Scientist: How does the starting design, a 68-residue minibinder, sit on its target, an ester cyclase from Actinoplanes or possibly one domain of it?
Target sequence: MSIEAFTQLFDEVFTKGDLDAADRLVAAEIVDHQFAPDGSPGRVLTREQFKQFVRMLRAGLPDLRYSVEDATQDGDKVWIRVRARGTDTGTGQFGHPPTGRPVSIDVIDVARFVDGRMVEHWGVPDRFSVLQQVGHHA
Starting binder: SEAVERFKKEFLEISKEKTQDSFFEVIDLANEFEADDSLSEEEKDEVQKLFERLPFIELPEYALYSSF

Structure prediction before any mutation:
Amino acid sequence: MSIEAFTQLFDEVFTKGDLDAADRLVAAEIVDHQFAPDGSPGRVLTREQFKQFVRMLRAGLPDLRYSVEDATQDGDKVWIRVRARGTDTGTGQFGHPPTGRPVSIDVIDVARFVDGRMVEHWGVPDRFSVLQQVGHHA
Amino acid sequence: SEAVERFKKEFLEISKEKTQDSFFEVIDLANEFEADDSLSEEEKDEVQKLFERLPFIELPEYALYSSF
């Protein structure tokens, strides 16, 4: 089931940092629409670029962890709501020095799977709430 | 180290334009250093740790491209 594959991606790759699991769970190239928020064509990412984003995210939030809150599958697409949690104690992921403050947000993700590997991704993290939680008062 | 200084130079050159494209070029640069068999494992680790920190410290505009 592709729900299980998406869950493993959050548990093994993001939460545990087992980047080698991405070789099983992520295609060699994916189309990622999270990098095209204006509705332009999604950006092609290699699996190695994907792994670097995971490393960067975990470097900013060394205790990063995800929990699956809800998921459904419609055809080859999985729709998932995850809660991303961590503490801003790493590299200063949010454009300023680390604040030491906790982060907890919903992320809505959609991924298309072929043969158990993600080939296409849409993601909507609640970045506004992250900025409020780390004390950004624009 | 020499590897760290080479990475910094290339990072600054790539990052003259602070765009999503240049951010992905920096990611590719980090992966090139990781794959460079002429570098020791210590040198590769130093570069990787620098890469994870450098874009957000030097060019906070890149924080817009981080992913959850």
């Amino acid at each position: 089931m592709s729900i299980e594959a998406f869950t493993q991606l959050f548990d093994e790759v993001f939460t545990k940092g087992d980047l080698d699991a991405a070789d099983r769970l992520v295609a060699a190239e994916i189309v990622d629409h999270q990098f095209a928020p204006d509705g332009s064509p999604g950006r092609v990412l290699t699996r190695e670029q994907f792994k670097q984003f995971v490393r960067m995210l975990r470097a900013g939030l060394p205790d990063l962890r995800y929990s699956v809150e809800d998921a459904t599958q419609d055809g080859d697409k999985v729709w998932i709501r995850v809660r991303a949690r961590g503490t801003d104690t790493g590299t200063g992921q949010f454009g300023h020095p680390p604040t030491g403050r906790p982060v907890s947000i919903d992320v809505i993700d959609v991924a298309r799977f072929v043969d158990g590997r993600m080939v296409e991704h849409w993601g909507v993290p609640d970045r506004f709430s992250v900025l409020q939680q780390v004390g950004h008062h624009a | 180290s020499e590897a760290v200084e080479r990475f910094k130079k290339e990072f600054l050159e790539i990052s003259k334009e602070k765009t999503q494209d240049s951010f992905f070029e920096v990611i590719d640069l980090a992966n090139e250093f990781e794959a460079d068999d002429s570098l020791s494992e210590e040198e590769k680790d130093e570069v990787q740790k620098l890469f994870e920190r450098l874009p957000f410290i030097e060019l906070p505009e890149y924080a817009l491209y981080s992913s959850f």

Colleague: Its second helix lies along target F35, R43 and the stretch from E48 to M56. The third meets target R55, M56 and the loop around Q93, the fourth reaches target R127, and the binder's last residue, F68, sits among hydrophobic side chains. All structures and binding effects here are computed, not measured. Each variant is built on the best design so far, the template, and compared with it.

Scientist: Take I to E at position 27, where the isoleucine rests against target Q49, Q52 and F53. What happens?

Colleague: Predicted binding is greatly reduced, and the binder has no reliable placement on the target. Burying a charge beside the ring of target F53 is probably too costly.

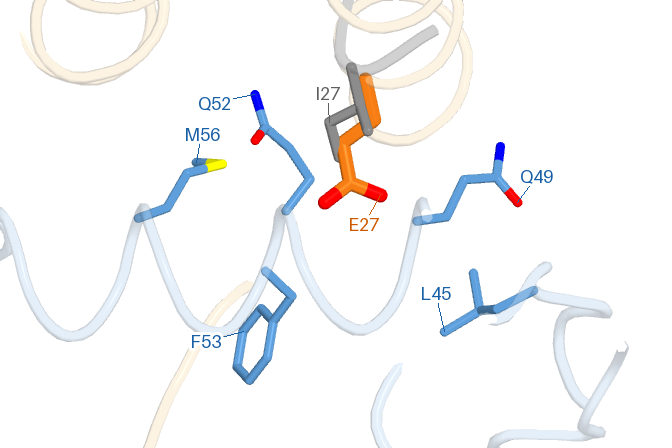
I to E at position 27 near target Q49, Q52 and F53, with the old side chain gray, the new one orange and target residues blue. Here and below, any dashes link polar atoms that lie close in one sampled model; only those that persist from model to model count as bonds in the text.

Scientist: What about Q to L at position 48, F to Y at 51 and F to L at 56? The glutamine hydrogen-bonds to target Q52 and touches R55; both rings meet target M56, with 51 also reaching Q52 and 56 reaching Q93.

Colleague: Computed binding goes down sharply. Binder L48 makes no lasting contact, and Y51 and L56 keep only target M56. The lost hydrogen bond may matter, but the changes can't be separated here.

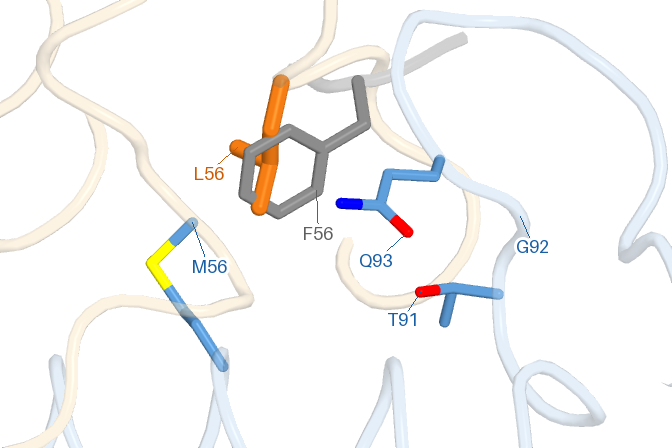
F to L at position 56, with target M56, T91, G92 and Q93.

Scientist: Binder D21 forms a salt bridge with target R43. And with D to Y at position 21?

Colleague: That is predicted to be very harmful. The tyrosine hydrogen-bonds to target D38 instead, and binder Q20 also lets go of R43. A neutral ring seems a poor substitute for an acid beside this arginine.

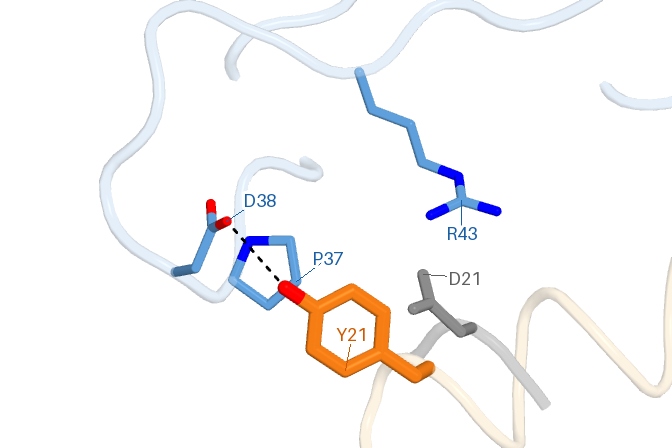
D to Y at position 21, with target P37, D38 and R43.

Scientist: How does N to Y at position 31 fare? The asparagine hydrogen-bonds to target Q52 and the backbone of E48.

Colleague: It is computed to be strongly unfavorable. The tyrosine merely leans on target E48. The short amide presumably fits a hydrogen-bonding geometry that the long ring cannot.

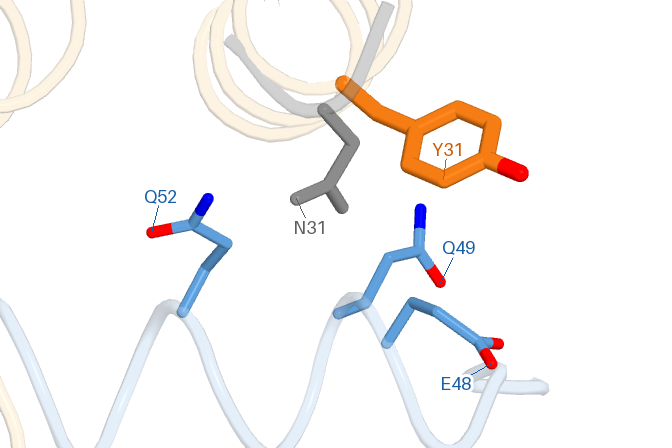
N to Y at position 31, with target E48, Q49 and Q52.

Scientist: Consider E to T at position 34 with E to V at 52. The former glutamate grazes target R55, while the latter forms a salt bridge with it and touches A59.

Colleague: Predicted binding is essentially unchanged, so the template stays. Binder T34 has no stable contact, while V52 lies against target R55, M56 and A59. Nonpolar contact may offset the lost bridge.

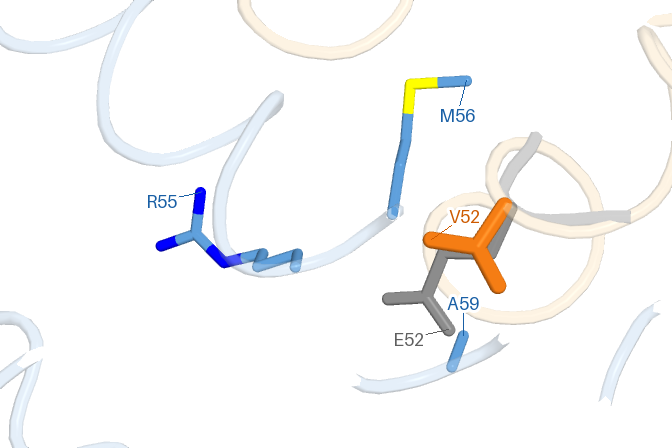
E to V at position 52, with target R55, M56 and A59.

Scientist: And F to Y at position 24 with D to E at 28? The ring nestles among target F35, R43, L45, Q49 and F53, and the aspartate hydrogen-bonds to Q49.

Colleague: Computed binding goes far down. Binder E28 keeps that bond, but Y24 loses target Q49, and binder Q20 loses R43. Either the added hydroxyl or the longer acid could be disturbing a close fit.

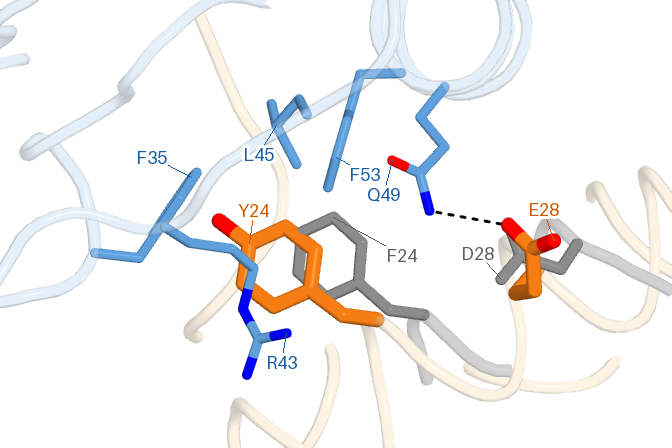
F to Y at position 24 and D to E at 28, with target F35, R43, L45, Q49 and F53.

Scientist: Binder Y65 only brushes target F35 and F53. What does Y to K at position 65 do?

Colleague: Predicted binding is improved, and this becomes the template. The lysine's backbone hydrogen-bonds to target R127, while binder L64, S66 and S67 gain contacts with target F94, F35 and Q93, respectively. A few other contacts go. The benefit likely comes from this segment settling differently, more than from the charge.

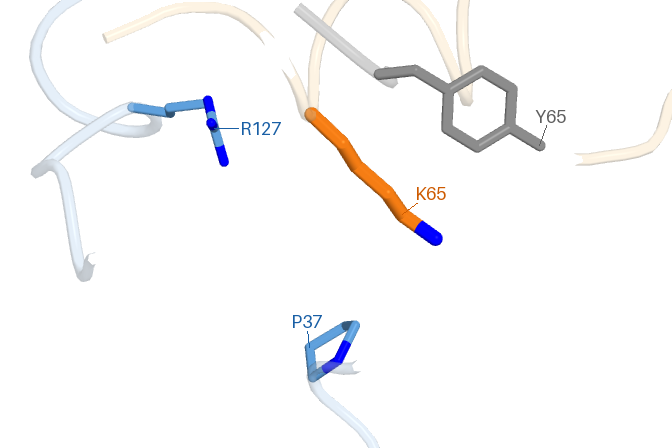
Y to K at position 65, with target P37 and R127.

Scientist: What of Q to T at position 48, where the glutamine bonds to target Q52 and lies along R55?

Colleague: The change is computed to be highly unfavorable. Threonine hardly reaches target R55, and the Q52 bond disappears, as it does with leucine. The position appears to need both length and a polar tip.

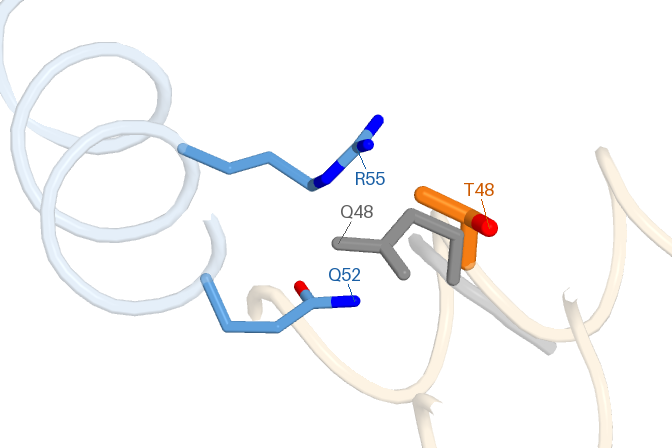
Q to T at position 48, with target Q52 and R55.

Scientist: Binder K65 meets target R127 through its backbone. How about K to G at position 65?

Colleague: Predicted binding is reduced. The binder shifts, the glycine just skims target L57 and Q93, and binder F24 and I27 come off target F53. Glycine's flexibility may loosen the helix that positions those backbone bonds.

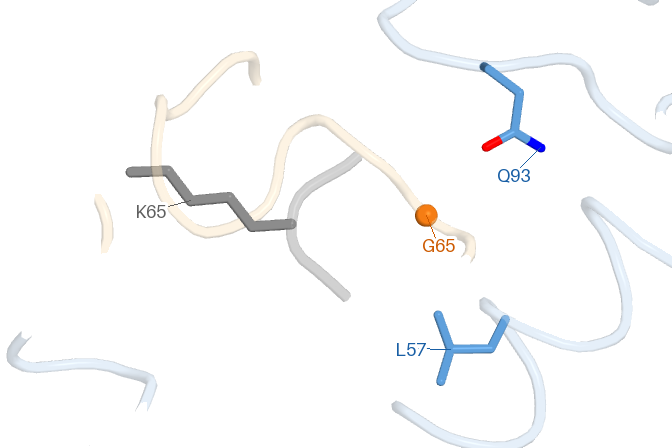
K to G at position 65, with the old binder laid onto the new pose, near target L57 and Q93.

Scientist: Suppose we pair Q to E at position 20 with F to Y at 51. The glutamine hydrogen-bonds to target R43 and the F35 backbone; the ring touches target Q52 and M56.

Colleague: Computed binding goes down. Binder E20 trades its backbone bond for a salt bridge with target R43, and Y51 keeps its contacts while adding a bond to the target Q52 backbone. These contacts don't explain the decline.

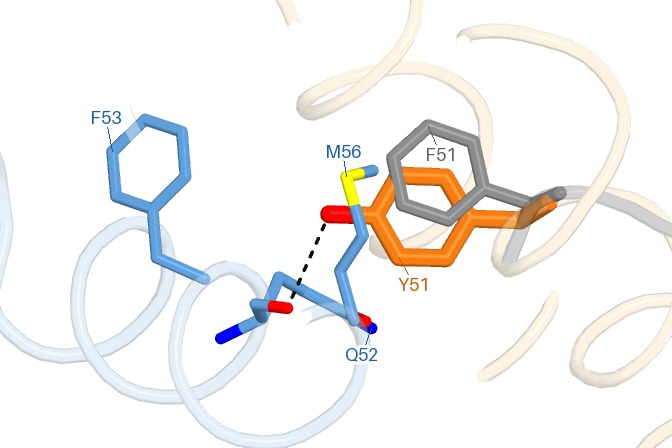
F to Y at position 51, with target Q52, F53 and M56.

Scientist: What about Q to E at position 20, K to Y at 65 and F to I at 68? Positions 20 and 65 start with the bonds just described, and F68 sits among target L57, L61, A84, F94, I105, P125 and V130.

Colleague: The set is predicted to be severely harmful. Binder E20 again bridges to target R43, but Y65 loses the R127 bond and I68 reaches only target L57 and L61. An underfilled pocket is a plausible cause, though undoing the favorable change at 65 probably contributes.

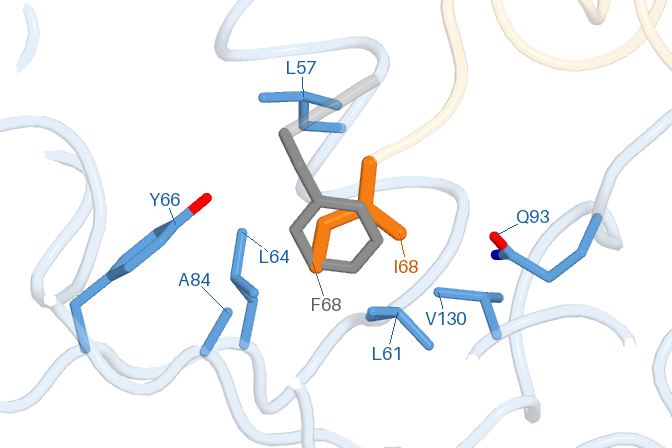
F to I at position 68, with target L57, L61, A84 and V130 among the surrounding residues.

Scientist: Now combine Q to E at position 20, I to V at 27 and F to L at 56. The glutamine bonds to target F35 and R43, the isoleucine touches Q49, Q52 and F53, and the ring meets M56 and Q93.

Colleague: Computed binding goes up, and all three changes enter the template. Binder E20 bridges to target R43, V27 keeps the isoleucine's contacts and, unlike glutamate, stays nonpolar, and L56 lies against target T91 and Q93. Binder K65 also gains target F35. No single change can take the credit, especially as E20 and L56 also appear in variants predicted to be weaker.

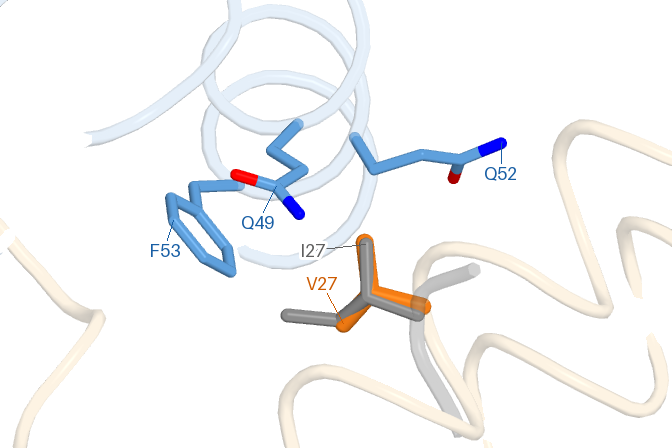
I to V at position 27, with target Q49, Q52 and F53.

Scientist: And E to D at position 34 with P to V at 55? The glutamate scarcely contacts target R55, and the proline rests on target M56.

Colleague: The pair is computed to be favorable and is carried forward. Binder D34 forms a salt bridge with target R55, V55 stays against M56, and binder F68 adds target V107. The bridge could help, as could removing a proline from a helix.

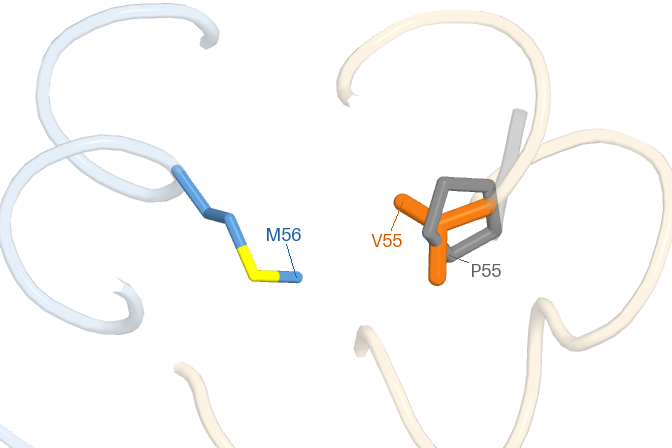
P to V at position 55, with target M56.

Scientist: What follows from D to R at position 34, given the aspartate's bridge to target R55?

Colleague: It is predicted to be about harmless, and the template keeps D34. The arginine lies against target R55 despite their like charges, and binder N31 regains close contact with target Q52. The bridge seems dispensable, which hints that the valine matters more in the previous pair.

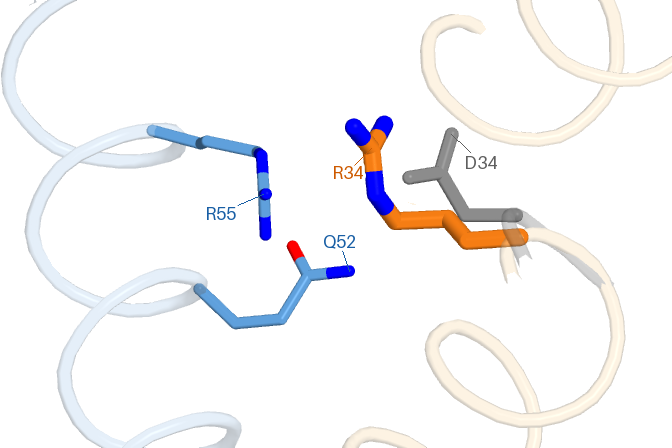
D to R at position 34, with target Q52 and R55.

Scientist: Then Q to K at position 48, where the glutamine still meets target Q52 and R55?

Colleague: Predicted binding is reduced. Lysine brings a positive charge near target R55, the Q52 bond goes, and binder D34 loses its bridge. Repulsion may contribute, but the missing Q52 bond is common to every replacement here.

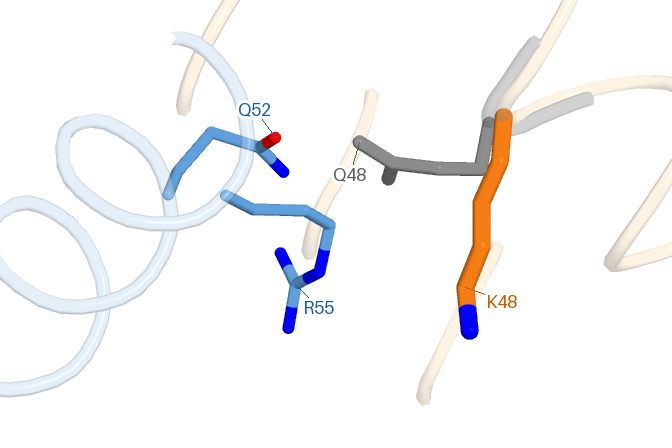
Q to K at position 48, with target Q52 and R55.

Scientist: How about F to Y at position 24 with F to L at 51? The first ring spans target F35, R43, L45, Q49 and F53, and the second touches Q52 and M56.

Colleague: Together they are computed to be unfavorable. Binder L51 keeps its contacts, but Y24 loses target F35 and Q49, and V27 loses F53. Both variants with Y24 lower predicted binding, suggesting the hydroxyl fits badly, though it never appears alone.

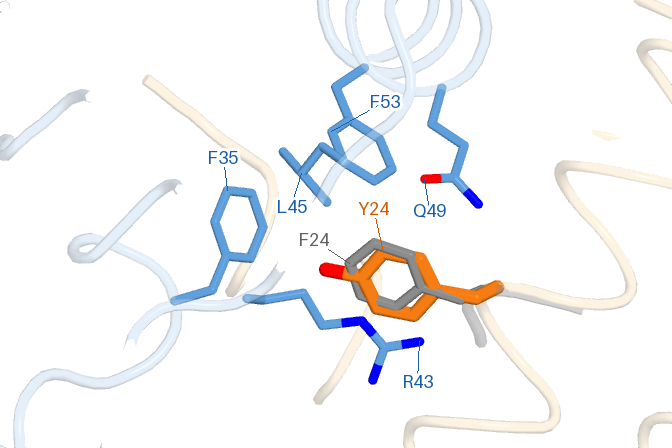
F to Y at position 24, with target F35, R43, L45, Q49 and F53.

Scientist: Which design is best overall?

Colleague: The template carrying E20, V27, D34, V55, L56 and K65. Its modelled interface is confident, and predicted binding is greatly improved over the start.
Final binder: SEAVERFKKEFLEISKEKTEDSFFEVVDLANEFDADDSLSEEEKDEVQKLFERLVLIELPEYALKSSF

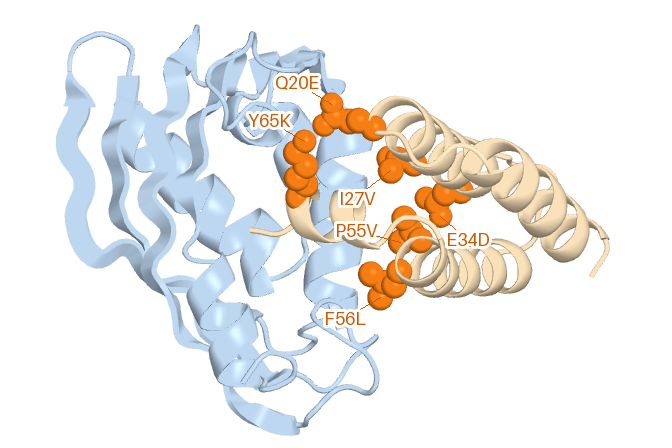
The final complex, with the target pale blue, the binder pale orange and side chains that differ from the start as orange spheres.

Scientist: So what does this target want from a binder?

Colleague: The predictions favor a small nonpolar side chain at binder position 27 against target F53, an acid at 21 facing target R43, and amides, N31 and Q48, that hydrogen-bond to target Q52. At 65 they prefer lysine to tyrosine or glycine, with the nearby backbone engaging target R127. They also favor phenylalanine at 24, at 51 and in the hydrophobic pocket at 68, although that evidence comes from combined changes. Position 34 tolerates either charge, and 52 seems not to need its acid. The changes to avoid are a buried acid at 27, tyrosine at 21 or 31, and any replacement at 48 that gives up the bond to target Q52.